The binder covers a stretch of β-sheet on bacterial 2-C-methyl-D-erythritol 2,4-cyclodiphosphate synthase, together with the edge of a neighbouring helix and nearby loops. This surface mixes nonpolar side chains with glycines and several polar or acidic residues. The binder is a 64-residue miniprotein that lays two helices across it.

Target sequence: MRIGIGYDVHKLVEGRKLILGGIEIQHEKGLLGHSDADVLVHAIMDGIIGALALGDIGKHFPDTDDKYKDICSMNLLEKVYDTMNEKGYIIGNIDCVIAAQRPKLSPYIQQIRESISKVLNTSLENINVKATTTEKLGFEGREEGISSQVVCLLIKK

Starting binder sequence: GWAAAPFREMRRAVRQIAEEVPDPRVAMRKAFELQQRIRRIQEENGGVTVAEVRQVLREVLASQ

Backbone model:
């Protein structure tokens, strides 16, 4: 088996949609970035890439490359899946935390899990997503940004 | 992201957890705990050292 860790953070700003796990979340602010800034998907990609010992997300999808400008992060996750599959691995389990003071994410968790499991060709039971606040502490608590931490377990086909 | 040397040590630590902990669910829990503890250090101290990563790994491997 192989294990990888992933982490990402994006600033909350007005005038952007909030996209998490490919799902649009109703909120007055969204995440700033070169792509759609899906912080959860980026952390998952980082975890899978790390588990394969292929570096990090920035090595594979640089912010300076215009072909990734405004791209849907789920399309990038498909490319990461293809790489994992070519290397002879499948998802064993993914465990995710999203740290956000607002909005409440509980109504969206099931849809997010379904969206990710579909792209990664794995069962829903292998994708766990948890949301938490930081009790108004730090940048997440001040609603300045949202972060995500991920652990990925990959198993041989 | 992470600075280069501590990031390499984090990957080494996760690999060591995978090698030493035979139950995949326990290994995942320990890897998650390692990441959370290291992130806390980074937030509190403005960075993390290789020695701090190694110490957290020792503590995580020694726990239940």
């Amino acid at each position: 088996m192989r294990i990888g860790i992933g982490y990402d953070v994006h600033k909350l700003v007005e005038g952007r949609k909030l996209i998490l796990g490919g799902i649009e979340i109703q909120h007055e602010k969204g995440l700033l970035g070169h792509s759609d800034a899906d912080v959860l998907v980026h952390a998952i990609m980082d975890g899978i890439i790390g588990a394969l010992a292929l570096g990090d997300i920035g090595k594979h999808f640089p912010d300076t490359d215009d072909k990734y400008k405004d791209i849907c992060s789920m399309n990038l996750l498909e490319k990461v899946y293809d790489t994992m599959n070519e290397k002879g691995y499948i998802i064993g389990n993914i465990d995710c935390v999203i740290a956000a003071q607002r909005p409440k994410l509980s109504p969206y968790i099931q849809q997010i899990r379904e969206s990710i499991s579909k792209v990664l060709n794995t069962s829903l039971e292998n994708i766990n997503v948890k949301a938490t606040t930081t009790e108004k502490l730090g940048f997440e608590g001040r609603e300045e940004g949202i972060s995500s931490q991920v652990v990925c377990l990959l198993i041989k086909k | 992201g992470w600075a280069a040397a501590p990031f390499r040590e984090m990957r080494r630590a996760v690999r060591q957890i995978a090698e030493e902990v035979p139950d995949p669910r326990v290994a995942m829990r320990k890897a998650f705990e390692l990441q959370q503890r290291i992130r806390r250090i980074q937030e509190e101290n403005g960075g993390v050292t290789v020695a701090e990563v190694r110490q957290v790994l020792r503590e995580v491997l020694a726990s239940q």

All structures and changes in binding described here are computed, and none has been checked by experiment. Each step makes substitutions in the current lead, which at first is the starting binder.

Step 1. What do F7A, P24W and M28L do together?

Result: By the model, the variant is far less likely to bind. In the lead, binder P24 rests on target M1, binder M28 lies against target N93, V151 and L153, and binder F7 only grazes the surface. The variant cannot be placed reliably, and no single substitution can be blamed.

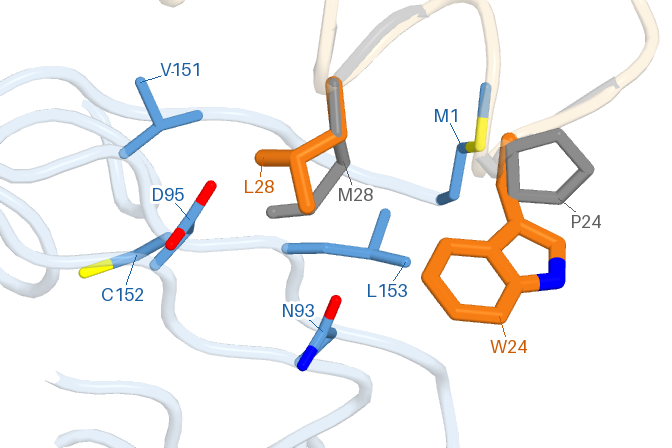
M28L and P24W, overlaid on the earlier pose near target M1, N93, V151 and L153, with old side chains gray, new ones orange and target residues blue. Each close-up shows one of several predicted models, with close polar atoms joined by dashes; the text follows the consensus of the predictions, so the two can differ.

Step 2. How does the binder fare with V14H, M28F and R39K?

Result: Predicted binding becomes far less likely. Binder V14 normally touches target I3 and I5, while binder R39 hydrogen-bonds to target Y7, S147 and Q149 and pairs with E140. Three interface residues change at once, and no dependable pose shows which matters.

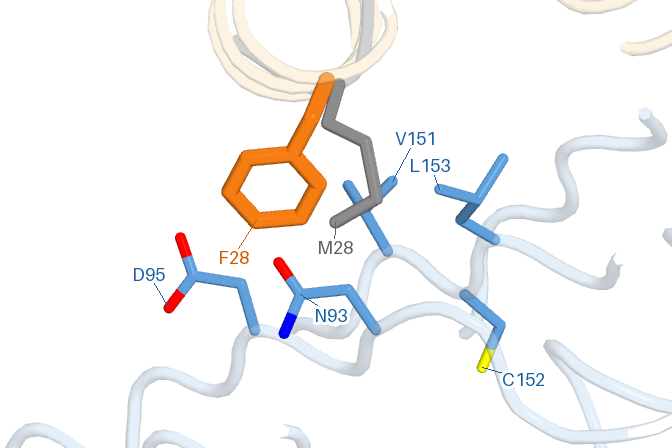
M28F, overlaid on the earlier pose near target N93, V151 and L153.

Step 3. What follows from A18I and Q35H?

Result: The model finds this pair much less likely to bind. Binder A18 sits against target I3, and binder Q35 touches target I5 and hydrogen-bonds to the V150 backbone. A branched chain or rigid ring may fit poorly here, but the variant's placement is too uncertain to tell.

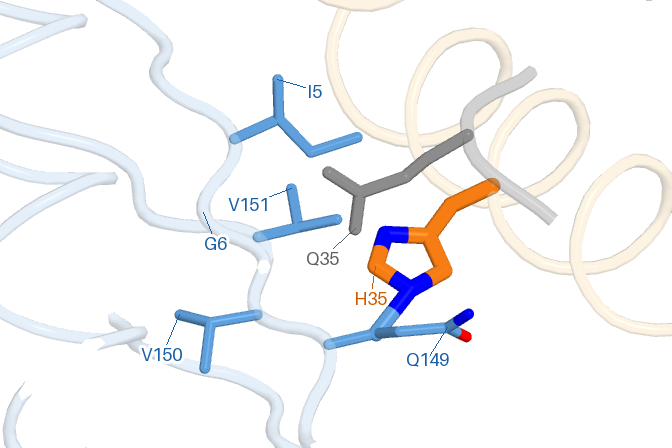
Q35H beside target I5, Q149 and V150.

Step 4. What about A27Y, Q35L and Q36I?

Result: Binding is far less likely, by the model, and no clear pose emerges. Binder A27 and Q36 scarcely reach the target in the lead, and leucine cannot keep the hydrogen bond made by binder Q35. The three effects cannot be separated here.

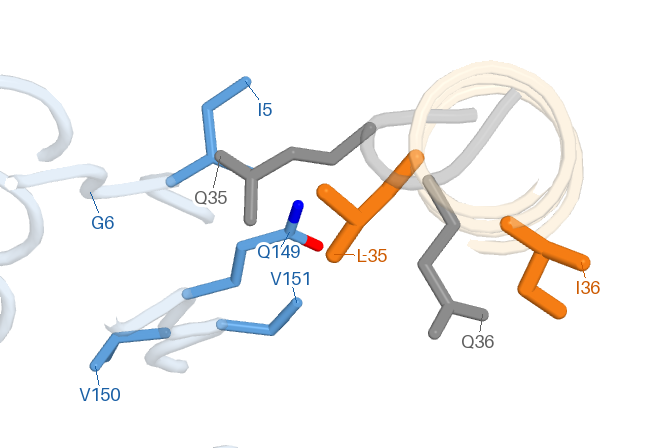
Q35L and Q36I near target I5, Q149 and V150.

Step 5. What does M28R do alone?

Result: It leaves the design far less likely to bind in the model, with no trustworthy pose. Binder M28 lies against the nonpolar target residues V151 and L153. Burying a charged group there is probably costly, even with acidic target D95 nearby.

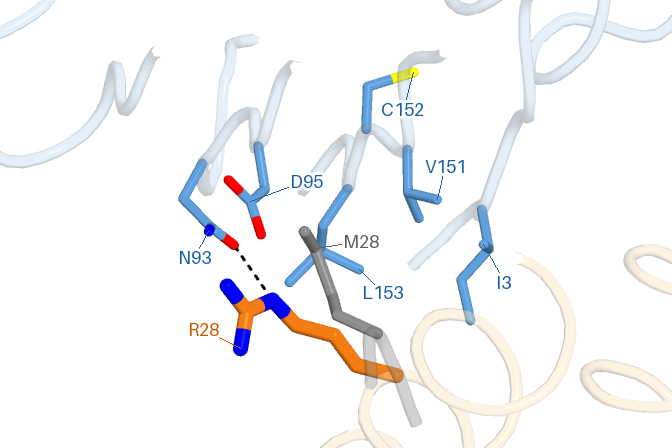
M28R among target N93, D95, V151 and L153.

Step 6. How does F32W compare with the lead?

Result: The variant is more likely to bind, by the model, and becomes the current lead. Tryptophan keeps phenylalanine's contacts with target V97 and V151, adds D95 and Q149, and hydrogen-bonds to D95. Its larger ring, which carries an NH donor, plausibly suits this partly polar patch. Elsewhere, binder R11 gains a salt bridge to target D46, while binder Q35 loses its bond to the target backbone.

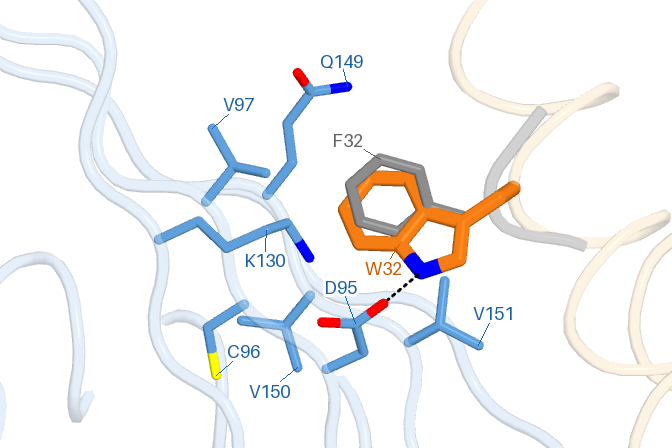
F32W beside target D95, V97, Q149 and V151.

Step 7. What happens with W32Y?

Result: The model rates binding as far less likely. Binder W32 spans target D95, V97, Q149 and V151, whereas the tyrosine variant has no reliable placement. The contacts do not explain why tyrosine fares so poorly where phenylalanine is tolerated.

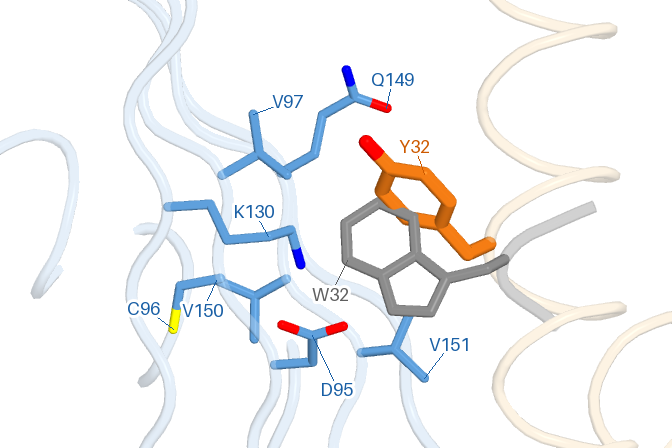
W32Y beside target D95, V97, Q149 and V151.

Step 8. What is the effect of V14R?

Result: The design is predicted to be less likely to bind. Valine nestles against target I3, G4 and I5, while arginine instead forms a salt bridge with target D46. The binder shifts, gaining contacts at its N-terminus but losing those of its M10, A18 and P24 with target I5, I3 and M1. The new interactions apparently do not repay the lost packing.

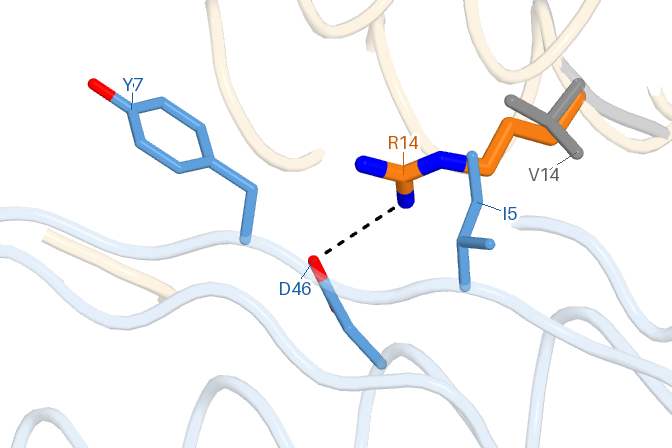
V14R near target I5, Y7 and D46, with the old binder overlaid on the new pose.

Step 9. Where do G1R and A18Q leave the design?

Result: It is much less likely to bind, by the model, and lacks a credible pose. Binder G1 has no consistent target partner, whereas binder A18 touches target I3. Crowding by glutamine is a reasonable suspicion, though it is not tested alone.

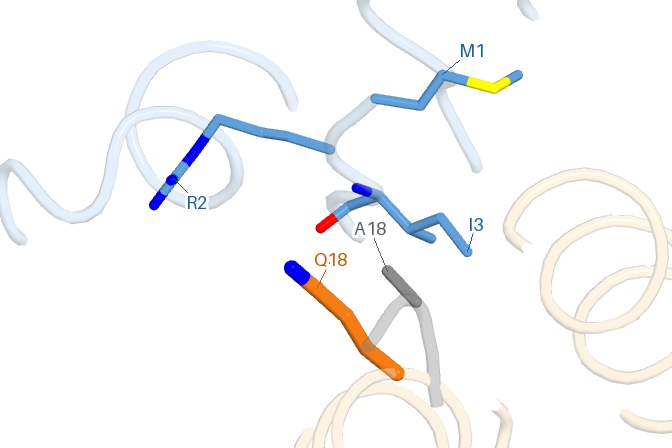
A18Q beside target M1, R2 and I3.

Step 10. What does R11Q change?

Result: Binding becomes far more likely in the model, and the substitution is carried forward. Arginine pairs with target D46 and reaches G55 and D56. Glutamine gives up that salt bridge, stays against target G50, and both touches I5 and hydrogen-bonds to its backbone. Binder R15 also gains a bond to the target G50 backbone. A shorter, neutral amide seems to fit this spot better than a long, charged chain.

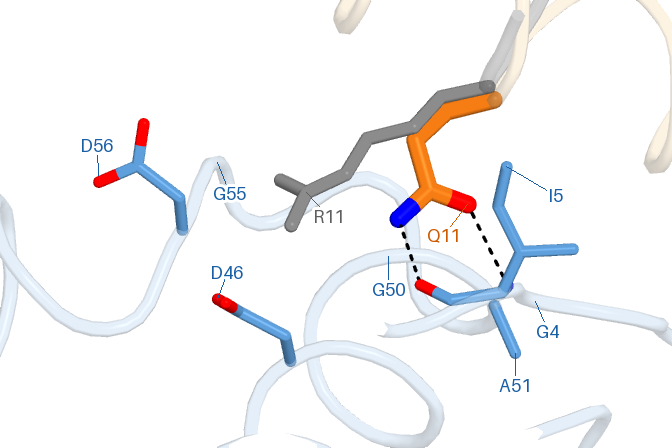
R11Q among target I5, D46, G50 and D56.

Step 11. How do R15L, A18L and A31V fare?

Result: The model makes this variant far less likely to bind and cannot settle its position. Leucine cannot replace the hydrogen bond from binder R15 to target G50. Binder A18 and A31 already touch the target, at R2 and I3 and at V151 respectively, so larger side chains may not fit. Any of these could contribute.

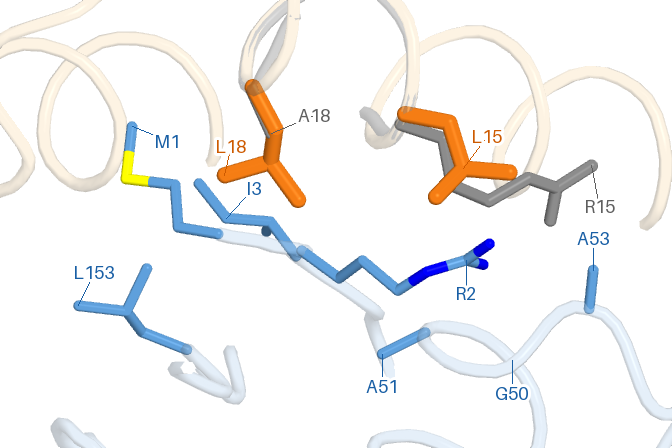
A18L and R15L, overlaid on the earlier pose near target R2, I3, G50 and A53.

Step 12. What comes of V14A with Q35L?

Result: The pair is more likely to bind, by the model, and joins the current lead. Alanine retains contact with target I3 and I5. Leucine gives up glutamine's hydrogen bonds to target Q149 and V150 but lies against I5 and Q149, and binder L34 now reaches target I5 too. Nonpolar packing there may improve, though neither substitution earns the credit alone. Q35L, also present in step 4, is evidently acceptable in this setting.

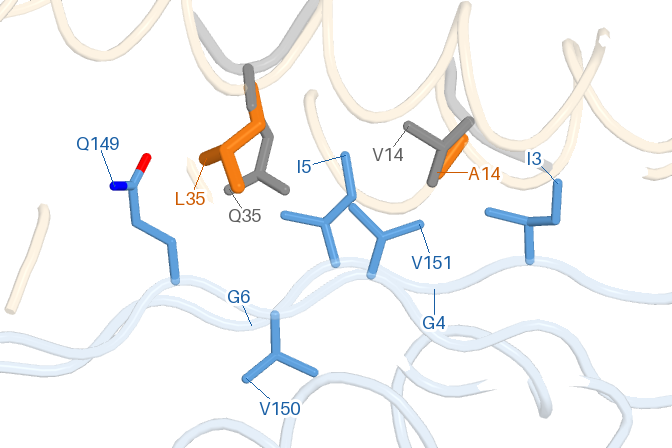
Q35L and V14A around target I3, I5 and Q149.

Step 13. What do W2F, F7W and R39I do?

Result: By the model, the design is more likely to bind, so all three are kept. Binder F2 still touches target Y7. Binder W7 extends beyond phenylalanine's contact with target D46 to cover I5, G6 and Y7. Binder I39 stays against target Y7 and Q149 without arginine's hydrogen bond or salt bridge. The broader tryptophan ring may drive the gain, but its effect is not isolated.

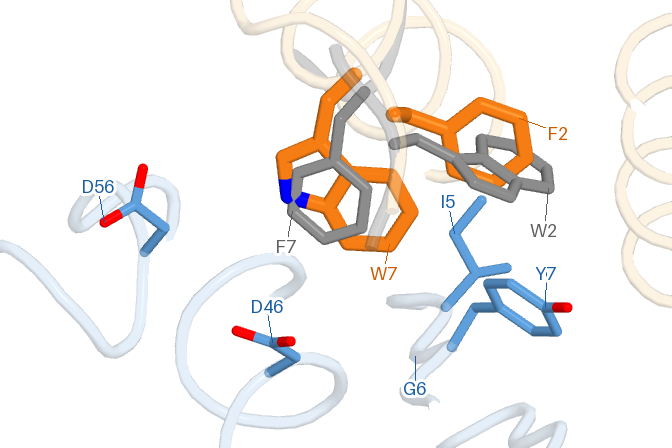
F7W and W2F near target I5, G6, Y7 and D46.

Step 14. How do W7Y, Q11M and M28I compare?

Result: Predicted binding is about as likely as before, and the lead stands. Binder Y7 covers less surface but hydrogen-bonds to target D46 and the backbone of target Y7. Binder M11 loses glutamine's bonds to the target backbone and rests on target D46, G50 and D56. Binder I28 keeps only target L153 from methionine's broad patch. Gains and losses may cancel.

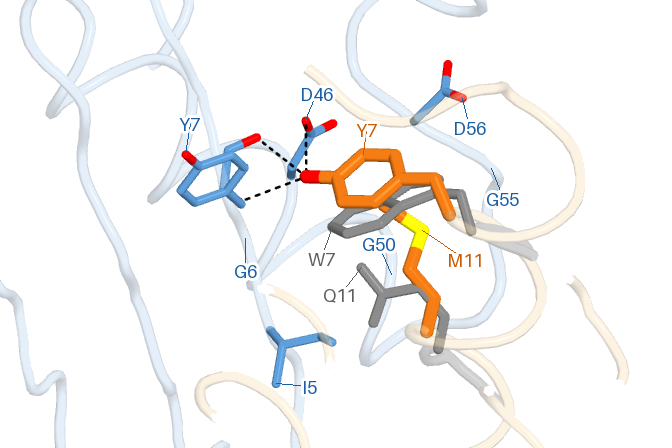
Q11M and W7Y near target Y7, D46, G50 and D56.

Step 15. What happens with W32K?

Result: The model finds binding about equally likely, and the lead keeps W32. Lysine covers less of the sheet but still touches target V151 and D95, forming a salt bridge with the latter. That charge pairing may make up for the missing ring.

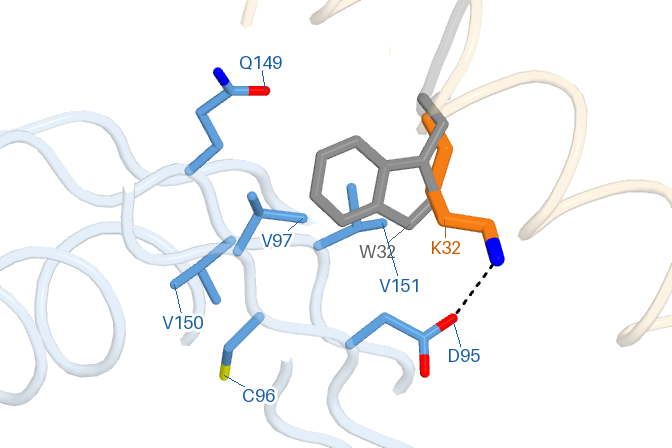
W32K beside target D95, V97 and V151.

Step 16. What follows from R15V, A27R and E43W?

Result: This variant is far less likely to bind, by the model. Valine loses the hydrogen bond from binder R15 to target G50 and the contact with A53, and binder R27 only brushes target M1. Binder W43 removes a like-charge approach to target E140 and touches G138 and F139, yet binder W7, A14 and A18 each lose some packing. Losing R15, as in step 11, is a plausible but unproven cause.

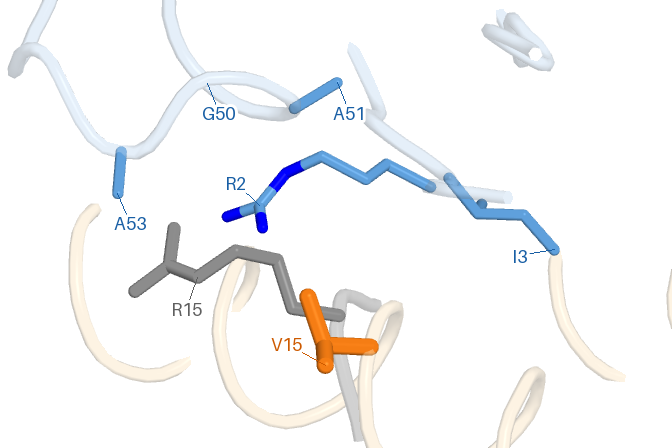
R15V near target I3, G50 and A53.

Step 17. What is the effect of M10Y?

Result: Binding is less likely in the model. Methionine lies against target I5, which tyrosine hardly reaches. Binder W7 also loses contact with target Y7, although binder G1 gains a backbone hydrogen bond to target D8. A flexible chain probably follows this surface better than a rigid ring.

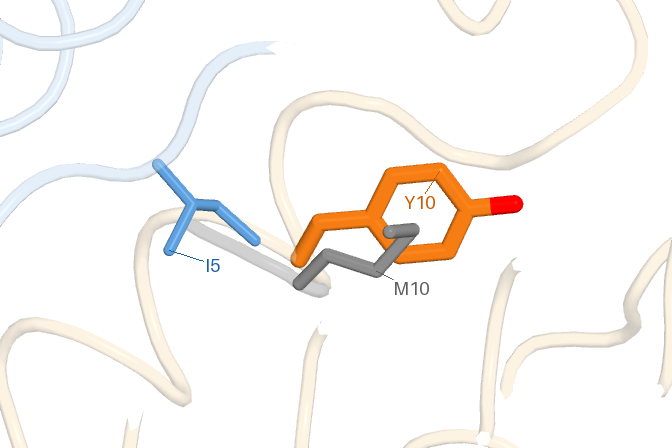
M10Y beside target I5.

The best design overall is the lead from step 13, which is far more likely to bind than the start, by the model. It carries W2F, F7W, R11Q, V14A, F32W, Q35L and R39I.

Final binder sequence: GFAAAPWREMQRAARQIAEEVPDPRVAMRKAWELLQRIIRIQEENGGVTVAEVRQVLREVLASQ

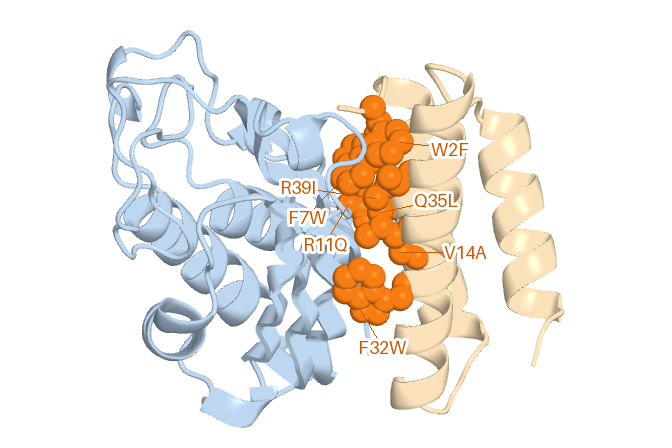
The final complex, with the target pale blue, the binder pale orange and side chains that differ from the start as orange spheres.

The predictions favor a binder that covers target I3, I5, Y7, V151 and L153 with mostly nonpolar side chains and adds hydrogen bonds around them. On the binder's first helix, the clearest preference is glutamine over arginine at 11, where it bonds to the target backbone. Around it, the favored pattern is an aromatic ring at 7, flexible methionine at 10, a small nonpolar residue at 14 and, on evidence from combined substitutions only, arginine at 15 and alanine at 18.

On the binder's second helix, the predictions favor a nonpolar chain such as methionine at 28, and tryptophan or lysine at 32 to engage both D95 and V151 of the target. Leucine at 35 and isoleucine at 39 complete that binder face. The model argues against arginine at 14 or 28 and tyrosine at 10 or 32, and, less conclusively, against enlarging the binder's alanines at 18, 27 and 31.